The target is a Nudix hydrolase domain-containing protein from Flavobacteriia, and the sequence shown may be just one domain of it. The site of interest is made mostly of loops, with some helix and strand, and offers both charged and nonpolar side chains. The binder is a helical miniprotein of 71 residues.

Target sequence: MKKIYRQAVMAVILNPDKKFLIGYSPRDKSYKFPQGGLEKGEDTISCIKRELKEELDYHLEERDILNVYQEKIAYPFPPDVHPVFIGQQLKIVKIRYNPKSNIIPQDDEFSVLHWISPEEMNQYNFEYREKAYHRALEICELI

Starting binder: DPLAVDLSIALIRVVKQVRRRHRGASERAQYQLFRREARPSIAEFERAGGSMTAGEEDRFLFKTFMWVLHQ

In silico complex, binder last:
Amino acid sequence: MKKIYRQAVMAVILNPDKKFLIGYSPRDKSYKFPQGGLEKGEDTISCIKRELKEELDYHLEERDILNVYQEKIAYPFPPDVHPVFIGQQLKIVKIRYNPKSNIIPQDDEFSVLHWISPEEMNQYNFEYREKAYHRALEICELI
Amino acid sequence: DPLAVDLSIALIRVVKQVRRRHRGASERAQYQLFRREARPSIAEFERAGGSMTAGEEDRFLFKTFMWVLHQ
Repeated sequence: MKKIYRQAVMAVILNPDKKFLIGYSPRDKSYKFPQGGLEKGEDTISCIKRELKEELDYHLEERDILNVYQEKIAYPFPPDVHPVFIGQQLKIVKIRYNPKSNIIPQDDEFSVLHWISPEEMNQYNFEYREKAYHRALEICELI
Repeated sequence: DPLAVDLSIALIRVVKQVRRRHRGASERAQYQLFRREARPSIAEFERAGGSMTAGEEDRFLFKTFMWVLHQ
């Protein structure tokens, strides 16, 4: 079978202190931004709404979407881990945090959450996603 | 192959749903439930013209399940 990049979306959720949300993934044994793959028939906005609800019980209002960037980031997966996908391409959605929504880790996707600034990135292990995440921060004009 | 991509997307969703609905079950039990709940997605793949041997199907299901578990 031909190997391809999985199409996905990621959220850069900003609080009033200009910090963004990351979480530790026990499955990945590393930190990551809230993210997930597109399902059949979804567009970027429907996908990120679903993923934030599933991962964080977070209710995203469209008025809190600050931007949906056209440039994607990408990272490879470790070798030979999926029969079809060799990596992931992600559209980036910049979001204003709504403190009225829940922000509660769901389904072991995240065990702990942190609000961090760009300067704090080097304190967290992102493994093979790190370079792509730095590019995402550049695209979002946070670095 | 668009059929394999569609199947992969559907199966990833099935694994996540099985794990969510059966958090207390062992990984082995979750895998067997996943195989059962995957049947409609495999049937759709076949109706659309896709084909896998039994061995290929077993590997596809197992690798997808493990990928969701361990990345």

Every structure and verdict here comes from computation, and no affinity has been measured. Each mutant is built on the baseline, meaning the best design so far, and is compared with it. Replaced residues always belong to the binder, and the partners they touch belong to the target.

We begin with I9→F + F60→L + L69→F. In the binder's first helix, I9 grazes the target's L38, E39, K40 and F85. In its third, F60 rests on M1, P83 and V84, and L69 brushes R27. If these replacements are made, binding is predicted to be poorer. F69 and the binder's H70 now lean on R27, and W67 reaches F85, but F9 grazes only L38 and L60 keeps only P83. Leucine may be too small to cover that nonpolar patch, though the blame cannot be assigned to one replacement.

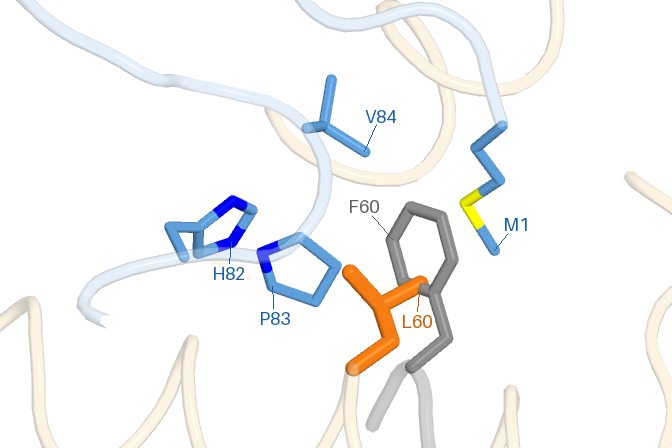
F60→L near the target's M1, H82, P83 and V84, with the old side chain gray, the new one orange and target residues blue. Here and below, any dashes link polar atoms that lie close in one sampled model; the description keeps to bonds found in a majority of the models.

R36→E reverses a charge in the second helix, where the arginine has no lasting contact with the target. Following this replacement, the target is expected to be bound as well as by the baseline. The glutamate finds no partner either, which probably explains the indifference. The baseline stays.

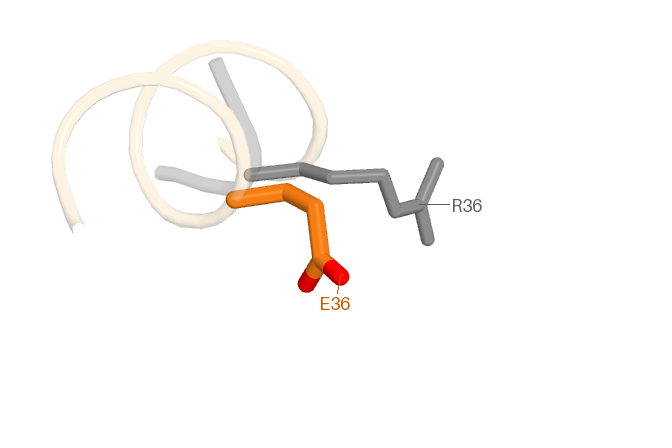
R36→E, with no target residue close enough to be drawn.

In I9→P + R20→N + R23→H, the lightly touching I9 changes along with two arginines that form salt bridges with the target's D107. The predicted outcome is a large loss. The model cannot place this mutant on the target with confidence. Proline lacks a backbone NH and may disrupt the first helix, while neither asparagine nor histidine supplies a dependable positive charge.

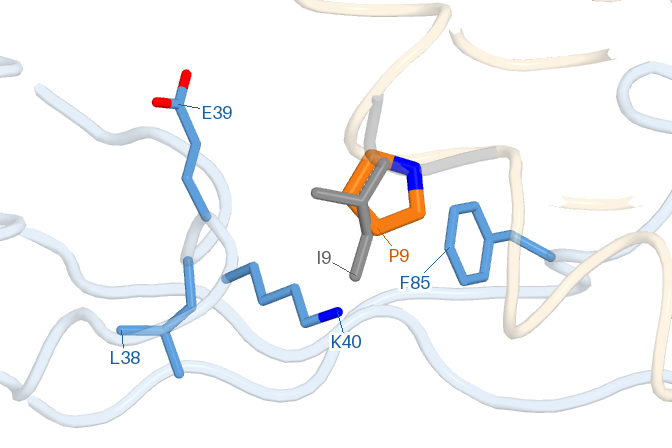
I9→P, laid onto the baseline's pose, near the target's L38, E39, K40 and F85.

R20→K changes just one of the arginines paired with D107. Introducing it keeps the predicted affinity about level, and it is not adopted. Lysine lies against D107 without the salt bridge, suggesting that this particular bridge is dispensable.

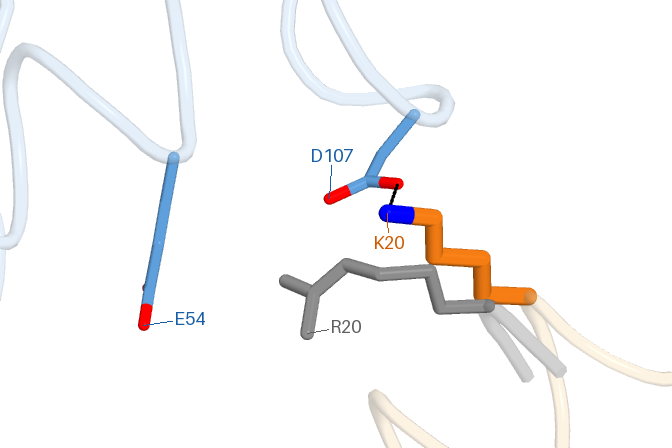
R20→K beside the target's E54 and D107.

T64→N alters a third-helix threonine that only skims the target's H82 and P83. If the binder takes it on, engagement is predicted to be enhanced. Asparagine packs against H82 and hydrogen-bonds to it, probably because its amide reaches farther than threonine's hydroxyl. N64 enters the baseline.

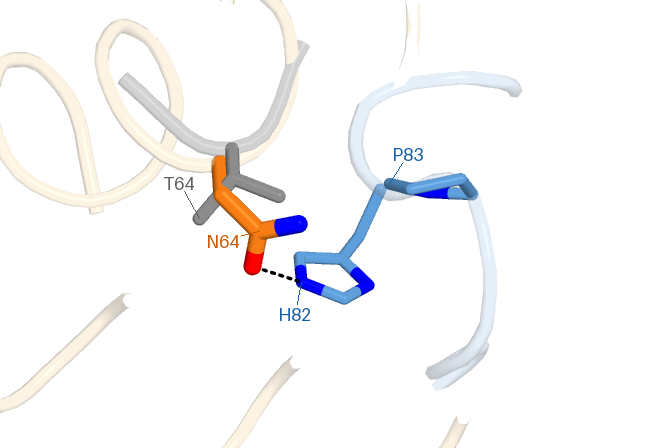
T64→N beside the target's H82 and P83.

Q17→R + E37→A + W67→F changes two residues without stable partners, plus a tryptophan nestled among the target's R6, F77, V81 and H82. Modelled in complex, this mutant appears to be a stronger binder, and all three replacements are carried forward. F67 keeps the same neighbors, R17 and A37 make no firm contact, and the binder's R13 regains a salt bridge with E39. The smaller ring may fit more comfortably, or the added positive charge may suit the acidic surface.

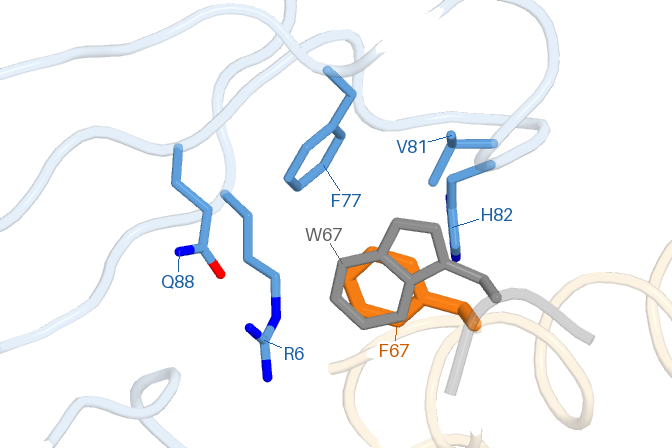
W67→F among the target's R6, F77, V81, H82 and Q88.

S8→N enlarges a first-helix serine that sits against the target's F85. With this replacement, binding is expected to be poorer. Asparagine touches H82 and V84 as well as F85, but the binder's F60 loses V84. The larger polar group may be crowding a tight spot, so added contacts need not mean a better fit.

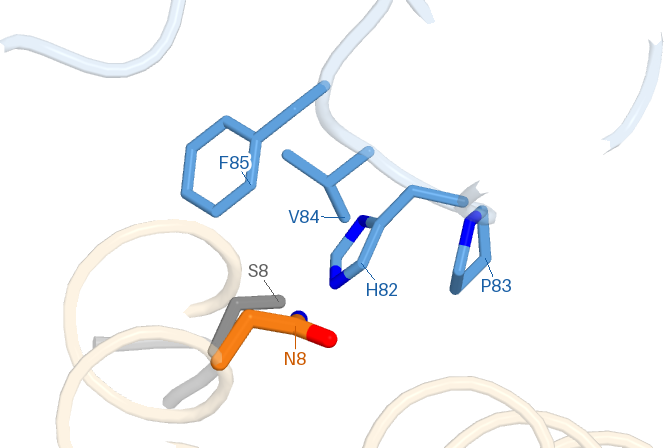
S8→N beside the target's H82, P83, V84 and F85.

Next is V5→H + K63→E + Q71→Y. V5 lies on the target's I4 and F85. K63 packs against P83 and holds D80 by a salt bridge and a hydrogen bond to its backbone, while the terminal Q71 makes a backbone hydrogen bond with K32. After these changes, the target is predicted to be bound far worse than by the baseline. H5 keeps valine's partners, E63 retains only P83, and Y71 trades K32 for P78 and V81. Placing an acid near D80 is a plausible cause, as is losing the terminal hydrogen bond.

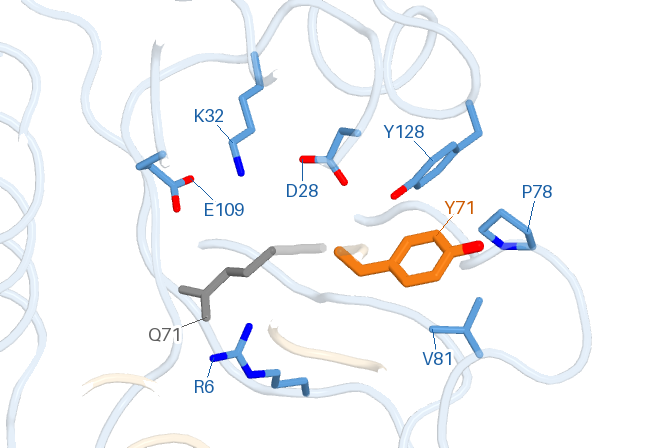
Q71→Y near the target's R6, D28, K32, P78, V81, E109 and Y128.

A4→T + S8→T + R23→K again involves the serine against F85, along with A4, which grazes the target's V84, and R23, which grazes Q106 and D107. The computed outcome is a loss. T4 and K23 make only faint contacts. T8 adds H82, but the binder's V5 comes off F85. As with asparagine, extra bulk at position 8 seems to displace a neighbor.

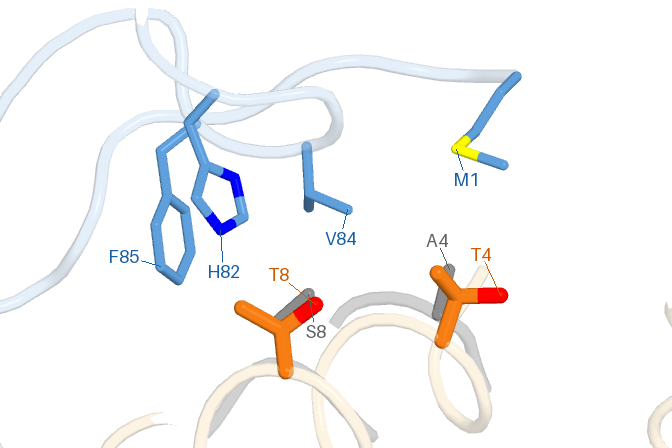
S8→T and A4→T near the target's M1, H82, V84 and F85.

S8→T + I12→H combines that serine replacement with one a helical turn away, where isoleucine lightly touches the target's R6, H82 and F85. Introducing the pair sharply lowers the predicted affinity. H12 hydrogen-bonds to H82, and V5 again loses F85. The steeper drop than in the previous threonine mutant suggests that a polar ring suits position 12 poorly.

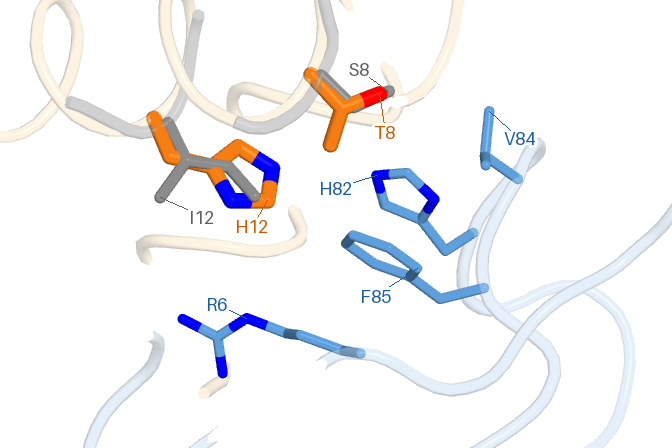
S8→T and I12→H near the target's R6, H82, V84 and F85.

I12→W + R23→M + R59→H changes the same isoleucine, the arginine grazing Q106 and D107, and a third-helix arginine that forms a salt bridge with the target's D80. If the binder takes these on, its modelled engagement is severely impaired. W12 presses on R6, H82 and F85, but the binder's S8 loses F85, and M23 and H59 have no lasting partners. Tryptophan may wedge the helix away, and the lost charges may add to the cost.

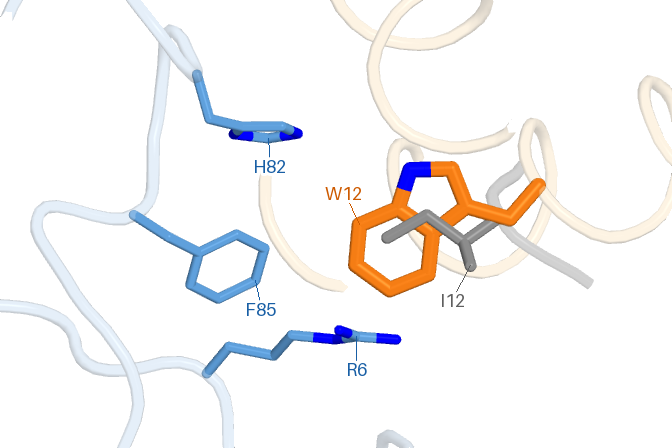
I12→W beside the target's R6, H82 and F85.

In A4→L + R19→Y + K63→N, the alanine grazes V84, R19 lies near the target's like-charged R27, and K63 holds D80 and P83. In the model, this mutant seems no different as a binder, so the baseline stays. L4 still only grazes V84, and N63 lets go of D80. Meanwhile Y19 rests on D107 and hydrogen-bonds to D108, and the binder's R23 forms a salt bridge with D108. Gains on one acidic loop may offset losses on the other.

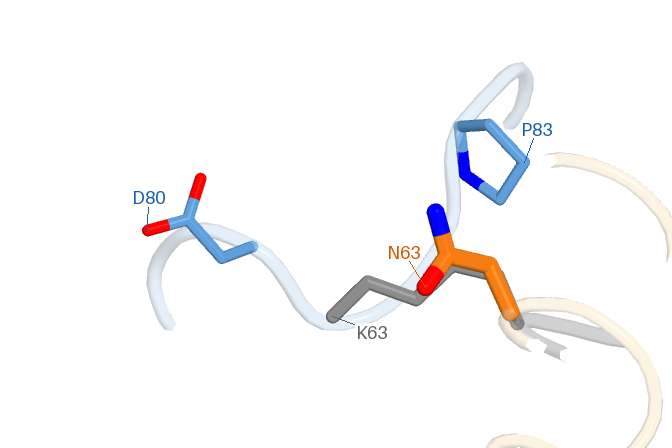
K63→N beside the target's D80 and P83.

A4→I + V5→Y + S8→Q enlarges three neighbors that face the target's I4, V84 and F85. If this is done, binding is predicted to be much poorer. No reliable binding arrangement emerges. Too much bulk at the start of the first helix is a reasonable guess, consistent with the other replacements of S8.

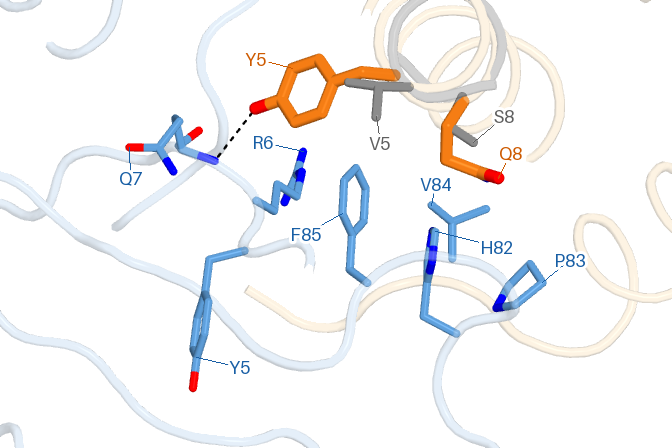
V5→Y and S8→Q near the target's Y5, R6, Q7, H82, P83, V84 and F85.

A4→L + R13→A changes the alanine near V84 and an arginine that packs and forms a salt bridge with the target's E39. Following these replacements, the target is expected to be bound better, and both join the baseline. L4 merely brushes V84, while A13 still touches E39. Elsewhere, the binder's R20 settles against E54, and K63 loses its salt bridge with D80. A shorter residue at 13 may let the helix seat differently, but the contacts give no clear explanation.

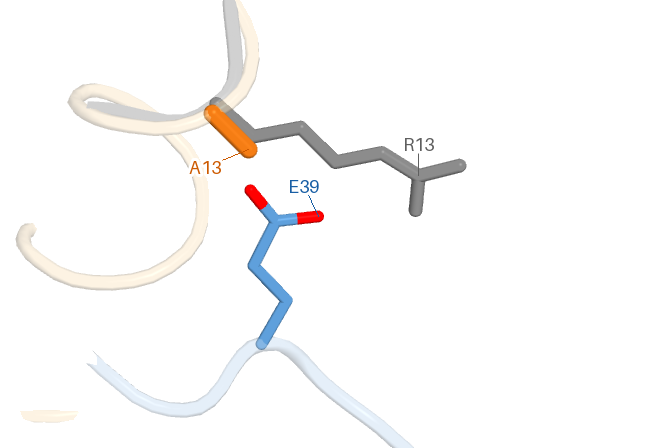
R13→A beside the target's E39.

V14→T + R20→L + E57→R changes two residues without steady partners, plus the arginine that now packs and pairs with the target's E54. The predicted outcome is a gain, and all three are kept. L20 still rests on E54, while T14 and R57 stay free of the target. The binder's I12 now packs against R6, and R17 forms a salt bridge with E39, though it also nears the positive R50. The benefit may come from this repositioning of the first helix.

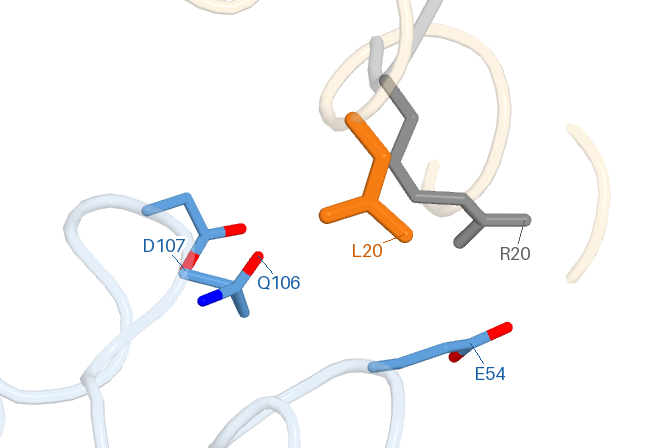
R20→L near the target's E54, Q106 and D107.

Now consider R17→L + R19→I + F67→L. R17 pairs with the target's E39 and E54, R19 pairs with D108, and F67 sits among R6, F77, V81 and H82. Introducing these replacements greatly lowers the computed affinity. L17 has no stable partner, I19 only brushes R27, and L67 loses R6 and V81. The binder's R59 and K63 regain salt bridges with D80, evidently too little to compensate. Both the missing charges and the missing ring could matter.

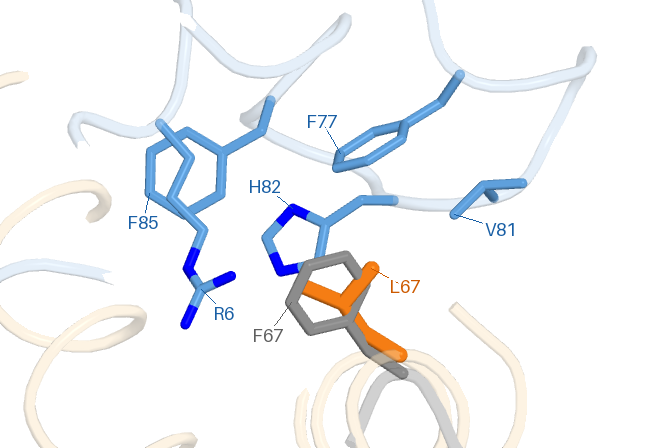
F67→L among the target's R6, F77, V81, H82 and F85.

K16→R + R17→Q alters a lysine paired with the target's E51 and E54 and the adjacent arginine paired with E39 and E54, both near R50. If the binder takes these on, engagement is predicted to be impaired. R16 preserves lysine's bridges, whereas Q17 makes no lasting contact. That points to the lost charge at 17, in agreement with the leucine tried there.

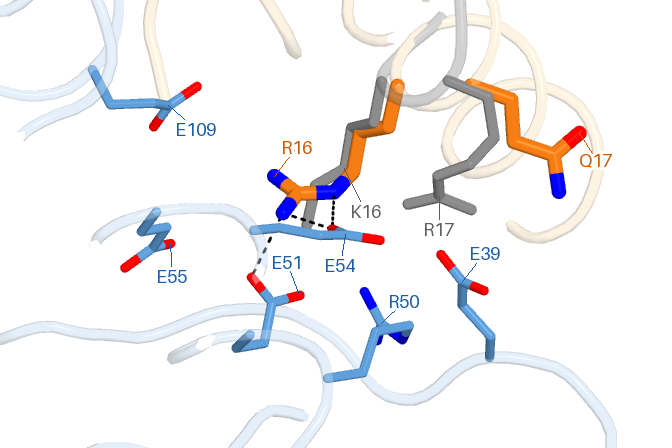
K16→R and R17→Q near the target's E39, R50, E51, E54, E55 and E109.

In I12→E + L69→A + Q71→I, I12 packs against the target's R6 and F85, and L69 brushes R27. Q71 touches V81, hydrogen-bonds to Y128 and makes its backbone hydrogen bond with K32. Modelled with the target, this mutant looks like a far weaker binder. E12 forms a salt bridge with R6 but leaves F85, A69 rests on R27, and I71 trades glutamine's contacts for R6. The binder's A13 and R17 also lose E39. Partly burying a charge and removing the terminal hydrogen bonds probably outweigh the new bridge, as well as those regained with D80.

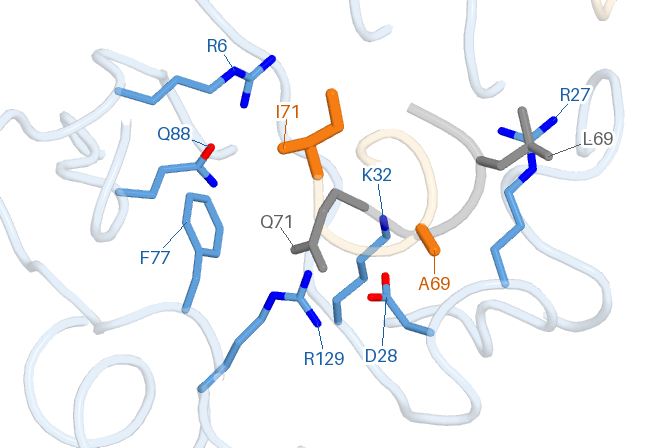
Q71→I and L69→A near the target's R6, R27, D28, K32, F77, Q88 and R129.

K63→R replaces a lysine that hydrogen-bonds to the backbone of the target's D80 and lies against P83. With this change, binding is predicted to be comparable, and the baseline stays. Arginine makes the same contacts, so either long basic side chain seems to serve.

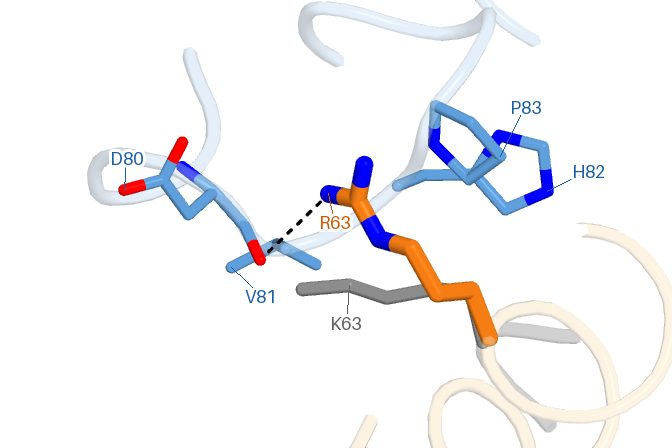
K63→R beside the target's D80, V81, H82 and P83.

The best design overall therefore carries A4→L + R13→A + V14→T + Q17→R + R20→L + E37→A + E57→R + T64→N + W67→F. It is predicted to bind far better than the starting design, and its interface is modelled with confidence.

Final binder: DPLLVDLSIALIATVKRVRLRHRGASERAQYQLFRRAARPSIAEFERAGGSMTAGERDRFLFKNFMFVLHQ

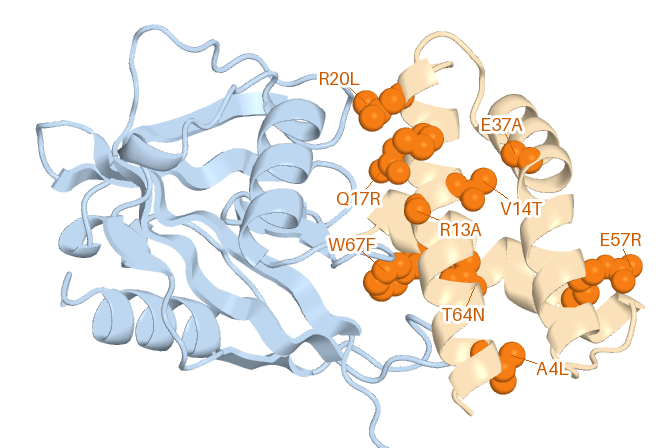
The whole final complex, with the target pale blue, the binder pale orange and side chains that differ from the start as orange spheres.

For this target, the predictions favor a close fit around the loop from F77 to F85. On the binder's first helix, that means compact nonpolar residues at 5 and 12 and a small serine at 8, all against the target's F85. On the third, it means phenylalanines at 60 and 67, a long basic residue at 63 near D80, and asparagine at 64 to hydrogen-bond with H82. A terminal glutamine reaches the target's K32 and Y128. Of the improvements, only N64 was tested on its own.

The predictions also favor positive charge at binder positions 16, 17 and 19, facing the target's E39, E51, E54 and D108, although not every salt bridge is needed: the best design has alanine at 13 and leucine at 20. They disfavor enlarging position 8. With less certainty, since other replacements came along, they also disfavor bulky or polar residues at 12, proline within the first helix, an acid at 63, leucine in place of either phenylalanine, and loss of R17 or Q71.